Side-chain swaps in a nanobody designed against Ribonuclease VapC

The binder covers a surface of Ribonuclease VapC, from Actinomycetota, where strands from both ends of the chain lie beside an early helix and the long loop that follows it. The binder is a nanobody of 122 residues. Every structure and outcome here comes from a model's prediction, and none from an experiment.

Target sequence: MKVIDASAFIDSVSHGERGPALGLHLEDDLFAPDLLVSEVLAFLRRKLQQGKLTQAEADDLVQRFRRAPIEYLHTWPYAEQIWQWRHTMTAYDATYVALAADLGATLVTSDLRLARAAAGLVPVIAV

Starting binder: QVQLQESGGGLVQPGGSLTLSCAASGYTFSNYDMGWFRQAPGKENEGVAAISSSGRKTTYADSVKGRFTISRDNAKDTVYLRMNSLKPEDTAIYYCASGVYLGGGNWLWKYWGQGTQVTVSS

Predicted starting complex, target first:
């Protein structure tokens, strides 16, 4: 089981070093909090406003995000845990870490700040 | 220093067998999914096989199903590709890679080996 953050998702769809076209599928469960939706869409809107994406490119990425096989979970049960970590990470980051801890999942991120903050709390793949 | 080092390539006759090994160092190997890729002369690099971090789930390209077997030993930080019933079209440089499967056919490949040559000819 894996929990993915916005940084790793965006990298997975934005850069061509996803490798050669594999056509290979593993059966593995991918999870995220609903917060991921807001973070991905806010990122795409920002890139569009900056002229770093065309409208057509942004629309395509939104559709790819909507089709990604991610199971979204509610995070309100983690409010106390998120509060307990307030001194070492943001509430946004703690949401991903709390979900990963509860599921016994590995956190996948390309954000080195989050990877360092989560180290020792959950397994982390820093991509 | 992260390093992936393939070995076990060589020259083999059609119908023969080889086993490739990929030794990993410098990172937590057991956290990553692993894959084997190959690139034949004049062709695009293609995925051959992949295995989950636990070793419990595998997938293969259609061209190698039933002939190739991927496995891993997390205690030795090594992934293997056993190749049976080799054909001339299997001739390629074979690469191992460490990465993460993100569902829907999406991968992030982070570390790559240097490759080992497999040649299948009479």
């Amino acid at each position: 089981m894996k929990v993915i953050d916005a940084s790793a998702f965006i990298d997975s769809v934005s850069h061509g070093e996803r490798g050669p076209a594999l056509g290979l599928h593993l059966e593995d469960d991918l999870f995220a909090p609903d917060l991921l939706v807001s973070e991905v869409l806010a990122f795409l809107r920002r890139k569009l406003q900056q002229g770093k994406l065309t409208q057509a490119e942004a629309d395509d990425l939104v559709q790819r995000f909507r089709r990604a096989p991610i199971e979204y979970l509610h995070t309100w049960p983690y409010a106390e845990q998120i509060w307990q970590w307030r001194h070492t990470m943001t509430a946004y980051d703690a949401t991903y870490v709390a979900l990963a801890a509860d599921l016994g999942a590995t956190l996948v991120t390309s954000d080195l700040r989050l990877a360092r903050a989560a180290a020792g709390l959950v397994p982390v793949i820093a991509v | 220093q992260v390093q992936l080092q393939e070995s076990g390539g060589g020259l083999v006759q059609p119908g023969g067998s080889l086993t490739l090994s990929c030794a990993a160092s410098g990172y937590t190997f057991s956290n990553y999914d692993m894959g084997w890729f190959r690139q034949a002369p004049g062709k695009e690099n293609e995925g051959v096989a992949a295995i989950s971090s636990s070793g419990r789930k595998t997938t293969y390209a259609d061209s190698v199903k039933g002939r190739f077997t991927i496995s891993r030993d997390n205690a030795k930080d090594t992934v293997y590709l056993r190749m049976n019933s080799l054909k001339p079209e299997d001739t390629a440089i074979y690469y191992c890679a460490s990465g993460v499967y993100l569902g829907g056919g999406n991968w992030l490949w982070k570390y790559w080996g240097q490759g080992t040559q497999v040649t299948v000819s009479s």

Residues are numbered sequentially along each chain, not by an antibody scheme. Each step alters the reference, meaning the best design so far, and is compared with it.

Step 1 combines A50D, V100W and Y101W. In CDR2, Ala50 grazes target Leu24 and Leu26. In CDR3, Val100 rests on target Lys2, Val108 and Ile125, while Tyr101 hydrogen-bonds to target His25 and lies against Leu26. With these swaps introduced, predicted affinity falls, and the starting design remains the reference. The variant cannot be placed reliably. Two bulky rings and a new charge may fit poorly, but their effects cannot be separated.

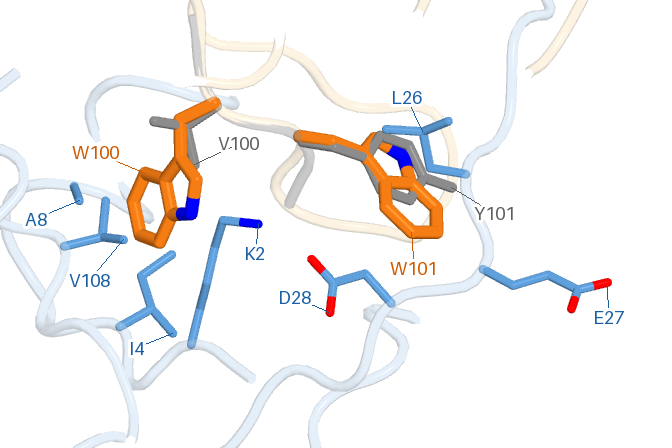
V100W and Y101W, laid onto the earlier design's pose near target Lys2, Leu26 and Val108, with old side chains gray, new ones orange and target residues blue. Only one of the repeated predictions is pictured each time, with dashes for its possible hydrogen bonds; the discussion ignores those that don't recur across predictions.

Step 2 makes G105N in CDR3, where the glycine backbone hydrogen-bonds to target His25. With the reference as the baseline, the swap leaves computed affinity about level and is not kept. The binding geometry is uncertain, so whether the bond survives is unknown.

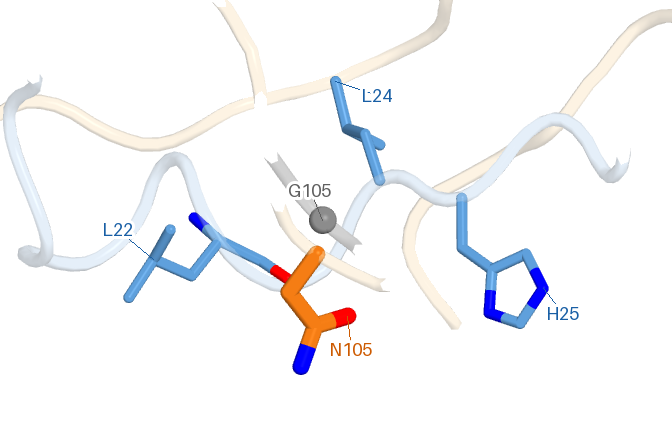
G105N with target Leu22, Leu24 and His25.

Step 3 tries G105S at the same His25-bonded glycine. Relative to the reference, the swap gives a roughly equivalent binder in the prediction, and glycine stays. Again no dependable pose emerges. Small polar side chains seem tolerated here without offering an advantage.

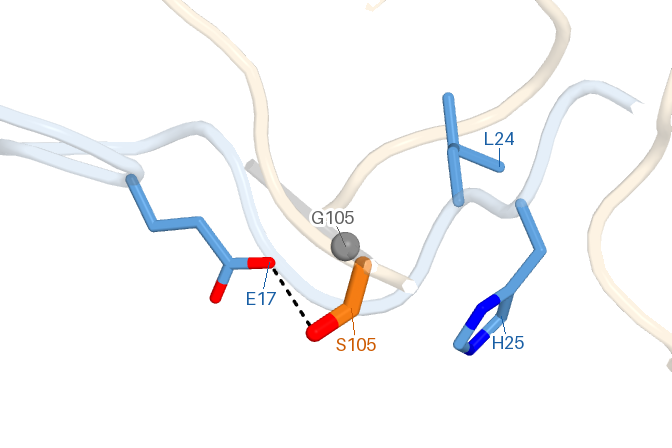
G105S with target Glu17, Leu24 and His25.

Step 4 makes K57S in CDR2, where lysine lies against target Glu27 and hydrogen-bonds to its backbone. The variant is predicted to bind far more strongly and becomes the reference. Serine keeps the hydrogen bond. A short side chain may make it at less cost in lost flexibility, though the contacts alone do not explain so large a gain.

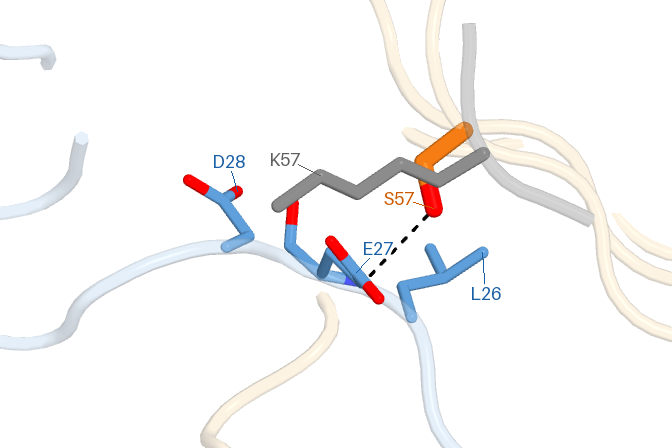
K57S with target Leu26, Glu27 and Asp28.

Step 5, Y101F, removes the hydroxyl from the tyrosine that hydrogen-bonds to target His25 and touches both it and Leu26. Versus the reference, the variant is expected to bind worse, and it is dropped. Phenylalanine preserves the packing but loses the hydrogen bond, which suggests that the hydroxyl contributes something beyond the ring.

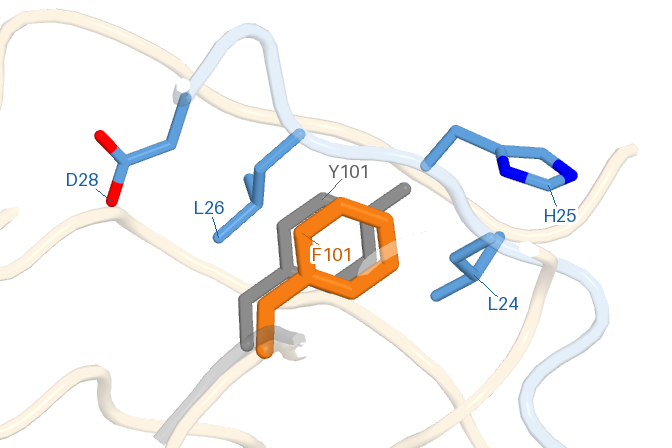
Y101F with target His25 and Leu26.

Step 6 makes N31I in CDR1, where asparagine touches target Pro123 and hydrogen-bonds to the backbone of Val124. With N31I introduced, modelled affinity rises, and the swap joins K57S in the reference. Isoleucine gives up the hydrogen bond and spans target Thr106, Pro123 and Ile125. Covering this largely nonpolar patch is probably worth more than the polar link.

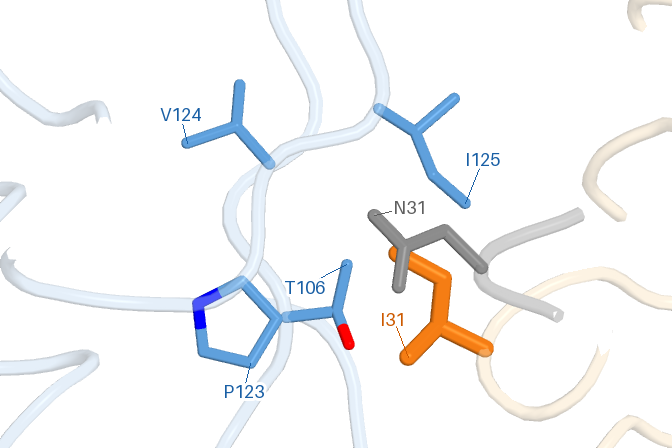
N31I with target Thr106, Pro123, Val124 and Ile125.

Step 7, I31A, shortens the isoleucine now resting on target Thr106, Pro123 and Ile125. Against the reference baseline, the swap sharply lowers predicted affinity, so Ile31 stays. Alanine reaches only Ile125, supporting the inference that this position needs enough hydrophobic bulk to bridge the patch.

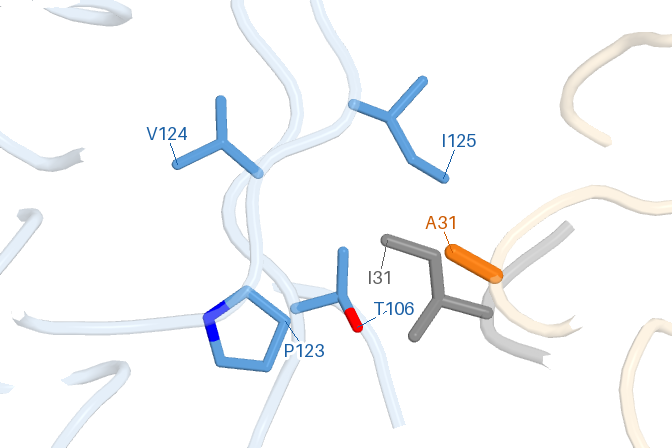
I31A with target Thr106, Pro123, Val124 and Ile125.

Step 8, S57G, removes the serine side chain that contacts target Glu27 and bonds to its backbone. Relative to the reference, this makes a poorer predicted binder, and serine is retained. Glycine only brushes target Leu26 and Glu27, and elsewhere binder Leu108 loses contact with target Arg18. Smallness alone therefore seems insufficient, and the hydrogen bond probably matters.

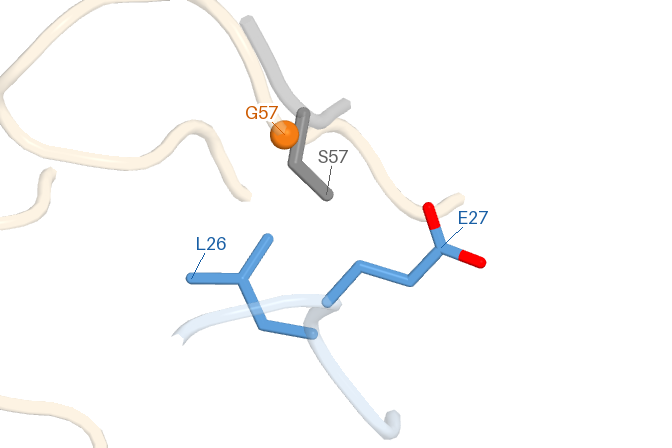
S57G with target Leu26 and Glu27.

Step 9 combines Y101R, L108Y and W109S in CDR3. Binder Tyr101 engages target His25 and Leu26, binder Leu108 meets target Ser12, Arg18 and Val127, and binder Trp109 touches target Leu22. In the model, the variant appears to bind far less strongly than the reference and is discarded. Its position on the target is unresolved. Changing three packing residues may disrupt the loop's fit, but no single swap can be blamed.

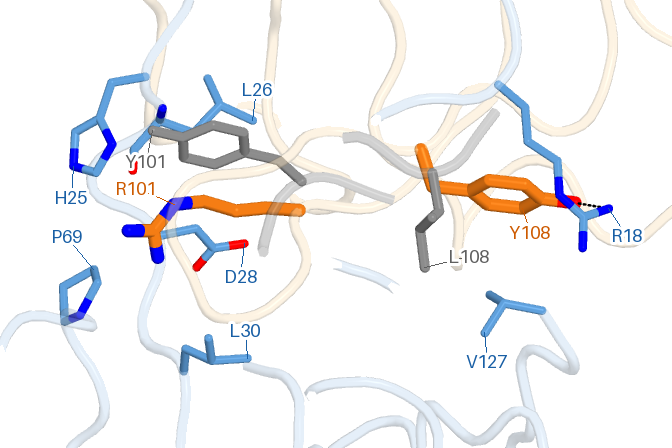
Y101R and L108Y with target Arg18, His25, Leu26 and Val127.

Step 10 makes D33S in CDR1. The aspartate forms a salt bridge with target Lys2 and touches Leu26, while sitting near the like charge of target Asp28. Versus the reference, the variant is computed to bind far worse, and Asp33 stays. No reliable pose is available, but neutral serine cannot form a salt bridge, and that loss plausibly outweighs any relief from repulsion.

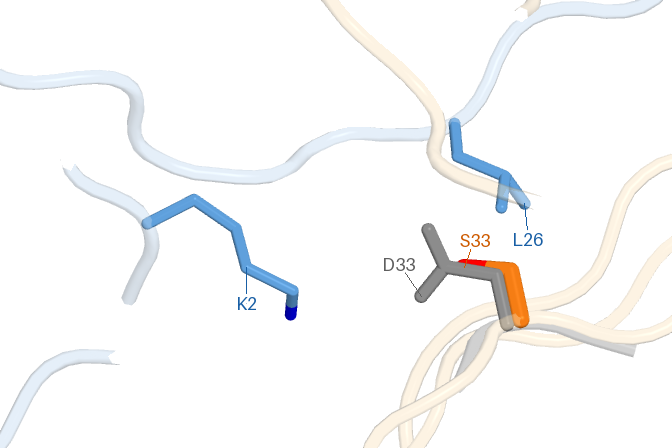
D33S with target Lys2 and Leu26.

Step 11 makes Y32D at the neighbouring tyrosine, which leans on target Ile125. With Y32D introduced, predicted affinity falls steeply, and the swap is rejected. Aspartate scarcely reaches Ile125 and is probably a poor partner for its hydrocarbon side chain. Distant contacts also shift: among other changes, binder Lys110 loses its bond to the backbone of target Ala126 and settles against Ile125 and Val127.

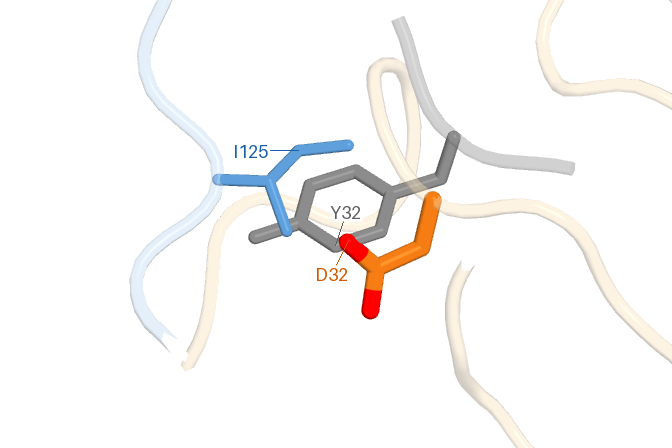
Y32D with target Ile125.

Step 12, Y32Q, replaces the same ring on target Ile125 with a neutral amide. With the reference as the baseline, the swap greatly lowers modelled affinity, so tyrosine remains. Glutamine makes only glancing contact with Ile125, and losses elsewhere include binder Ile31's contact with target Pro123. Since charged and neutral replacements both fare badly, the missing ring is a likelier cause than charge alone.

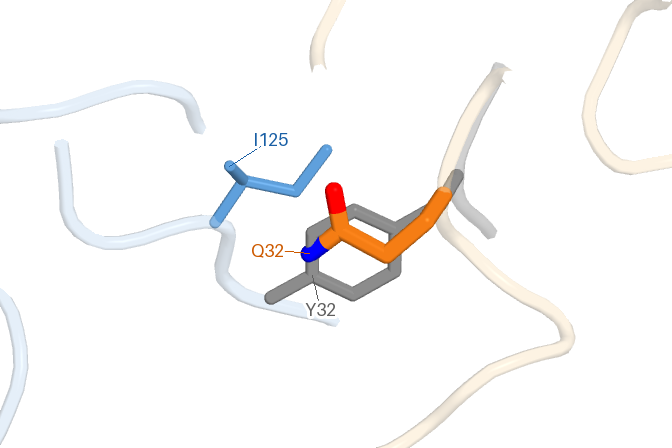
Y32Q with target Ile125.

Step 13 combines I31V, V100L and G105L. Binder Ile31 covers target Thr106, Pro123 and Ile125, binder Val100 touches target Lys2, Val108 and Ile125, and the Gly105 backbone bonds to target His25. Relative to the reference, the trio makes a poorer binder in the prediction and is not kept. Val31 retains only target Ile125, Leu100 loses target Val108, and Leu105 trades the hydrogen bond for contact with target Phe9 and Val13. Any of these changes could contribute.

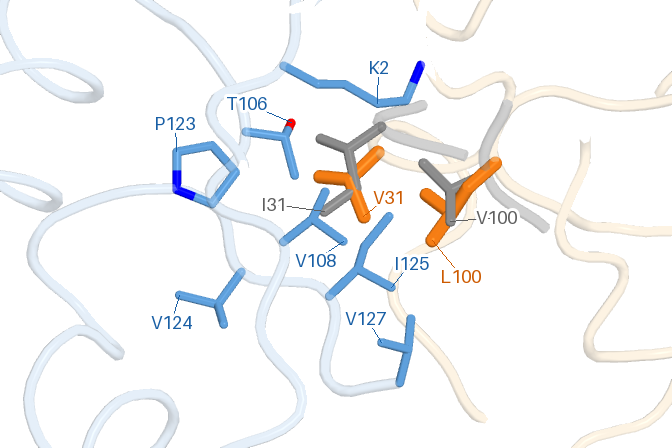
V100L and I31V with target Lys2, Thr106, Val108, Pro123 and Ile125.

Step 14 makes L102Y in CDR3, where leucine touches target Ile4. The variant is predicted to bind less strongly than the reference and is set aside. Tyrosine reaches target Ala8, Ser12 and Val108 as well as Ile4, while binder Asn45 loses target Pro20. The wider contact does not explain the decline, although burying a hydroxyl without a hydrogen-bond partner might.

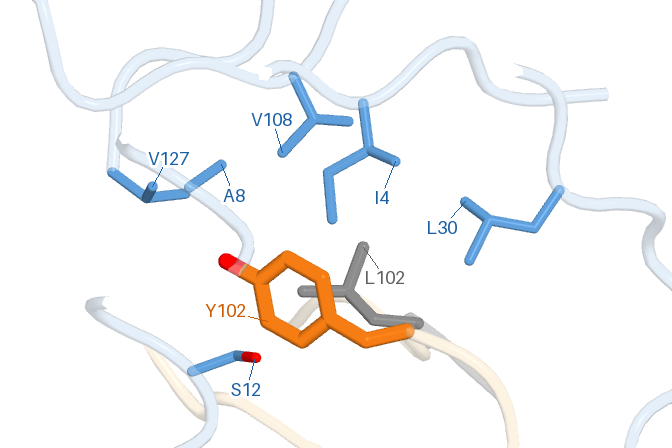
L102Y with target Ile4, Ala8, Ser12 and Val108.

Step 15 combines L102F, L108I and K110Q. Binder Leu102 touches target Ile4, binder Leu108 meets target Ser12, Arg18 and Val127, and binder Lys110 bonds to the backbone of target Ala126. Versus the reference, the variant is expected to bind better, and all three swaps are carried forward. Phe102 contacts target Ile4, Ala8, Ser12 and Val108, Ile108 exchanges target Arg18 for Asp11, and Gln110 keeps the hydrogen bond. Binder Trp107 also gains target Leu24, while binder Asn45 and Trp112 lose target Pro20. Phenylalanine may offer tyrosine's reach without the cost of its hydroxyl, but the gain belongs to the set.

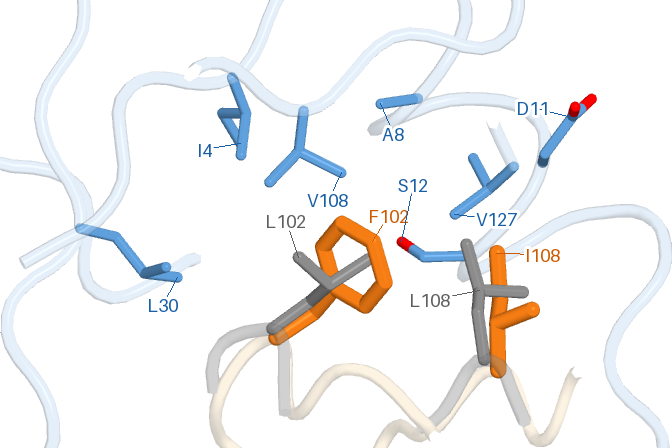
L102F and L108I with target Ile4, Ala8, Asp11, Ser12, Val108 and Val127.

Step 16, F102I, replaces the ring lying against target Ile4, Ala8, Ser12 and Val108. With F102I introduced, computed affinity falls, and phenylalanine stays. Isoleucine keeps only Ile4 and Ser12, suggesting that it underfills the site. This supports a role for the ring, without showing how much of the previous gain comes from L102F.

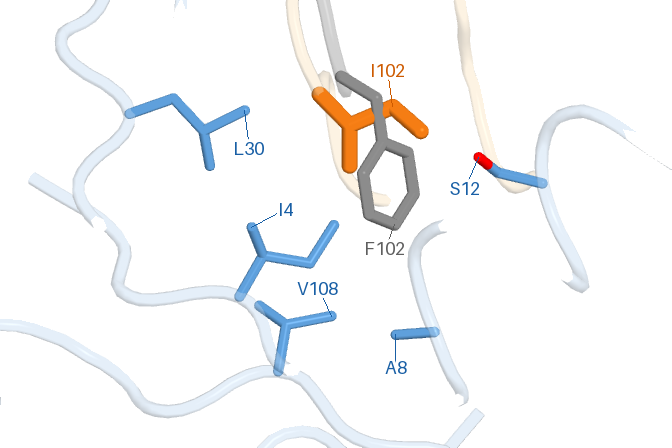
F102I with target Ile4, Ala8, Ser12 and Val108.

The best design overall carries N31I, K57S, L102F, L108I and K110Q. It is predicted to bind far better than the start, and its interface is modelled with confidence.

Final binder: QVQLQESGGGLVQPGGSLTLSCAASGYTFSIYDMGWFRQAPGKENEGVAAISSSGRSTTYADSVKGRFTISRDNAKDTVYLRMNSLKPEDTAIYYCASGVYFGGGNWIWQYWGQGTQVTVSS

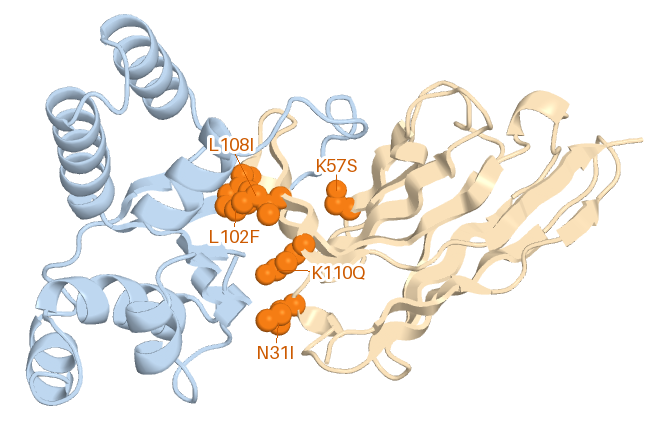
The whole final complex, with the target pale blue, the binder pale orange and side chains that differ from the start as orange spheres.

The predictions favor a binder that covers the target's nonpolar strand surface with well-sized side chains: isoleucine at binder position 31 across target Thr106, Pro123 and Ile125, tyrosine at 32 on target Ile125, and phenylalanine at 102 among target Ile4, Ala8 and Val108, accompanied by binder Ile108 and Gln110. They also favor specific polar links, from binder Asp33 to target Lys2, from a short Ser57 to the backbone of target Glu27, and from the Tyr101 hydroxyl to target His25. Binder Thr59 and Trp107 bond to the backbone of that same target loop but remain untested, and binder Val100 is varied only in combinations.

The changes to avoid, on these predictions, are shrinking position 31, replacing the ring at 32 with a smaller polar side chain, removing the charge at 33 or the hydrogen bonds at 57 and 101, and placing tyrosine or isoleucine at 102.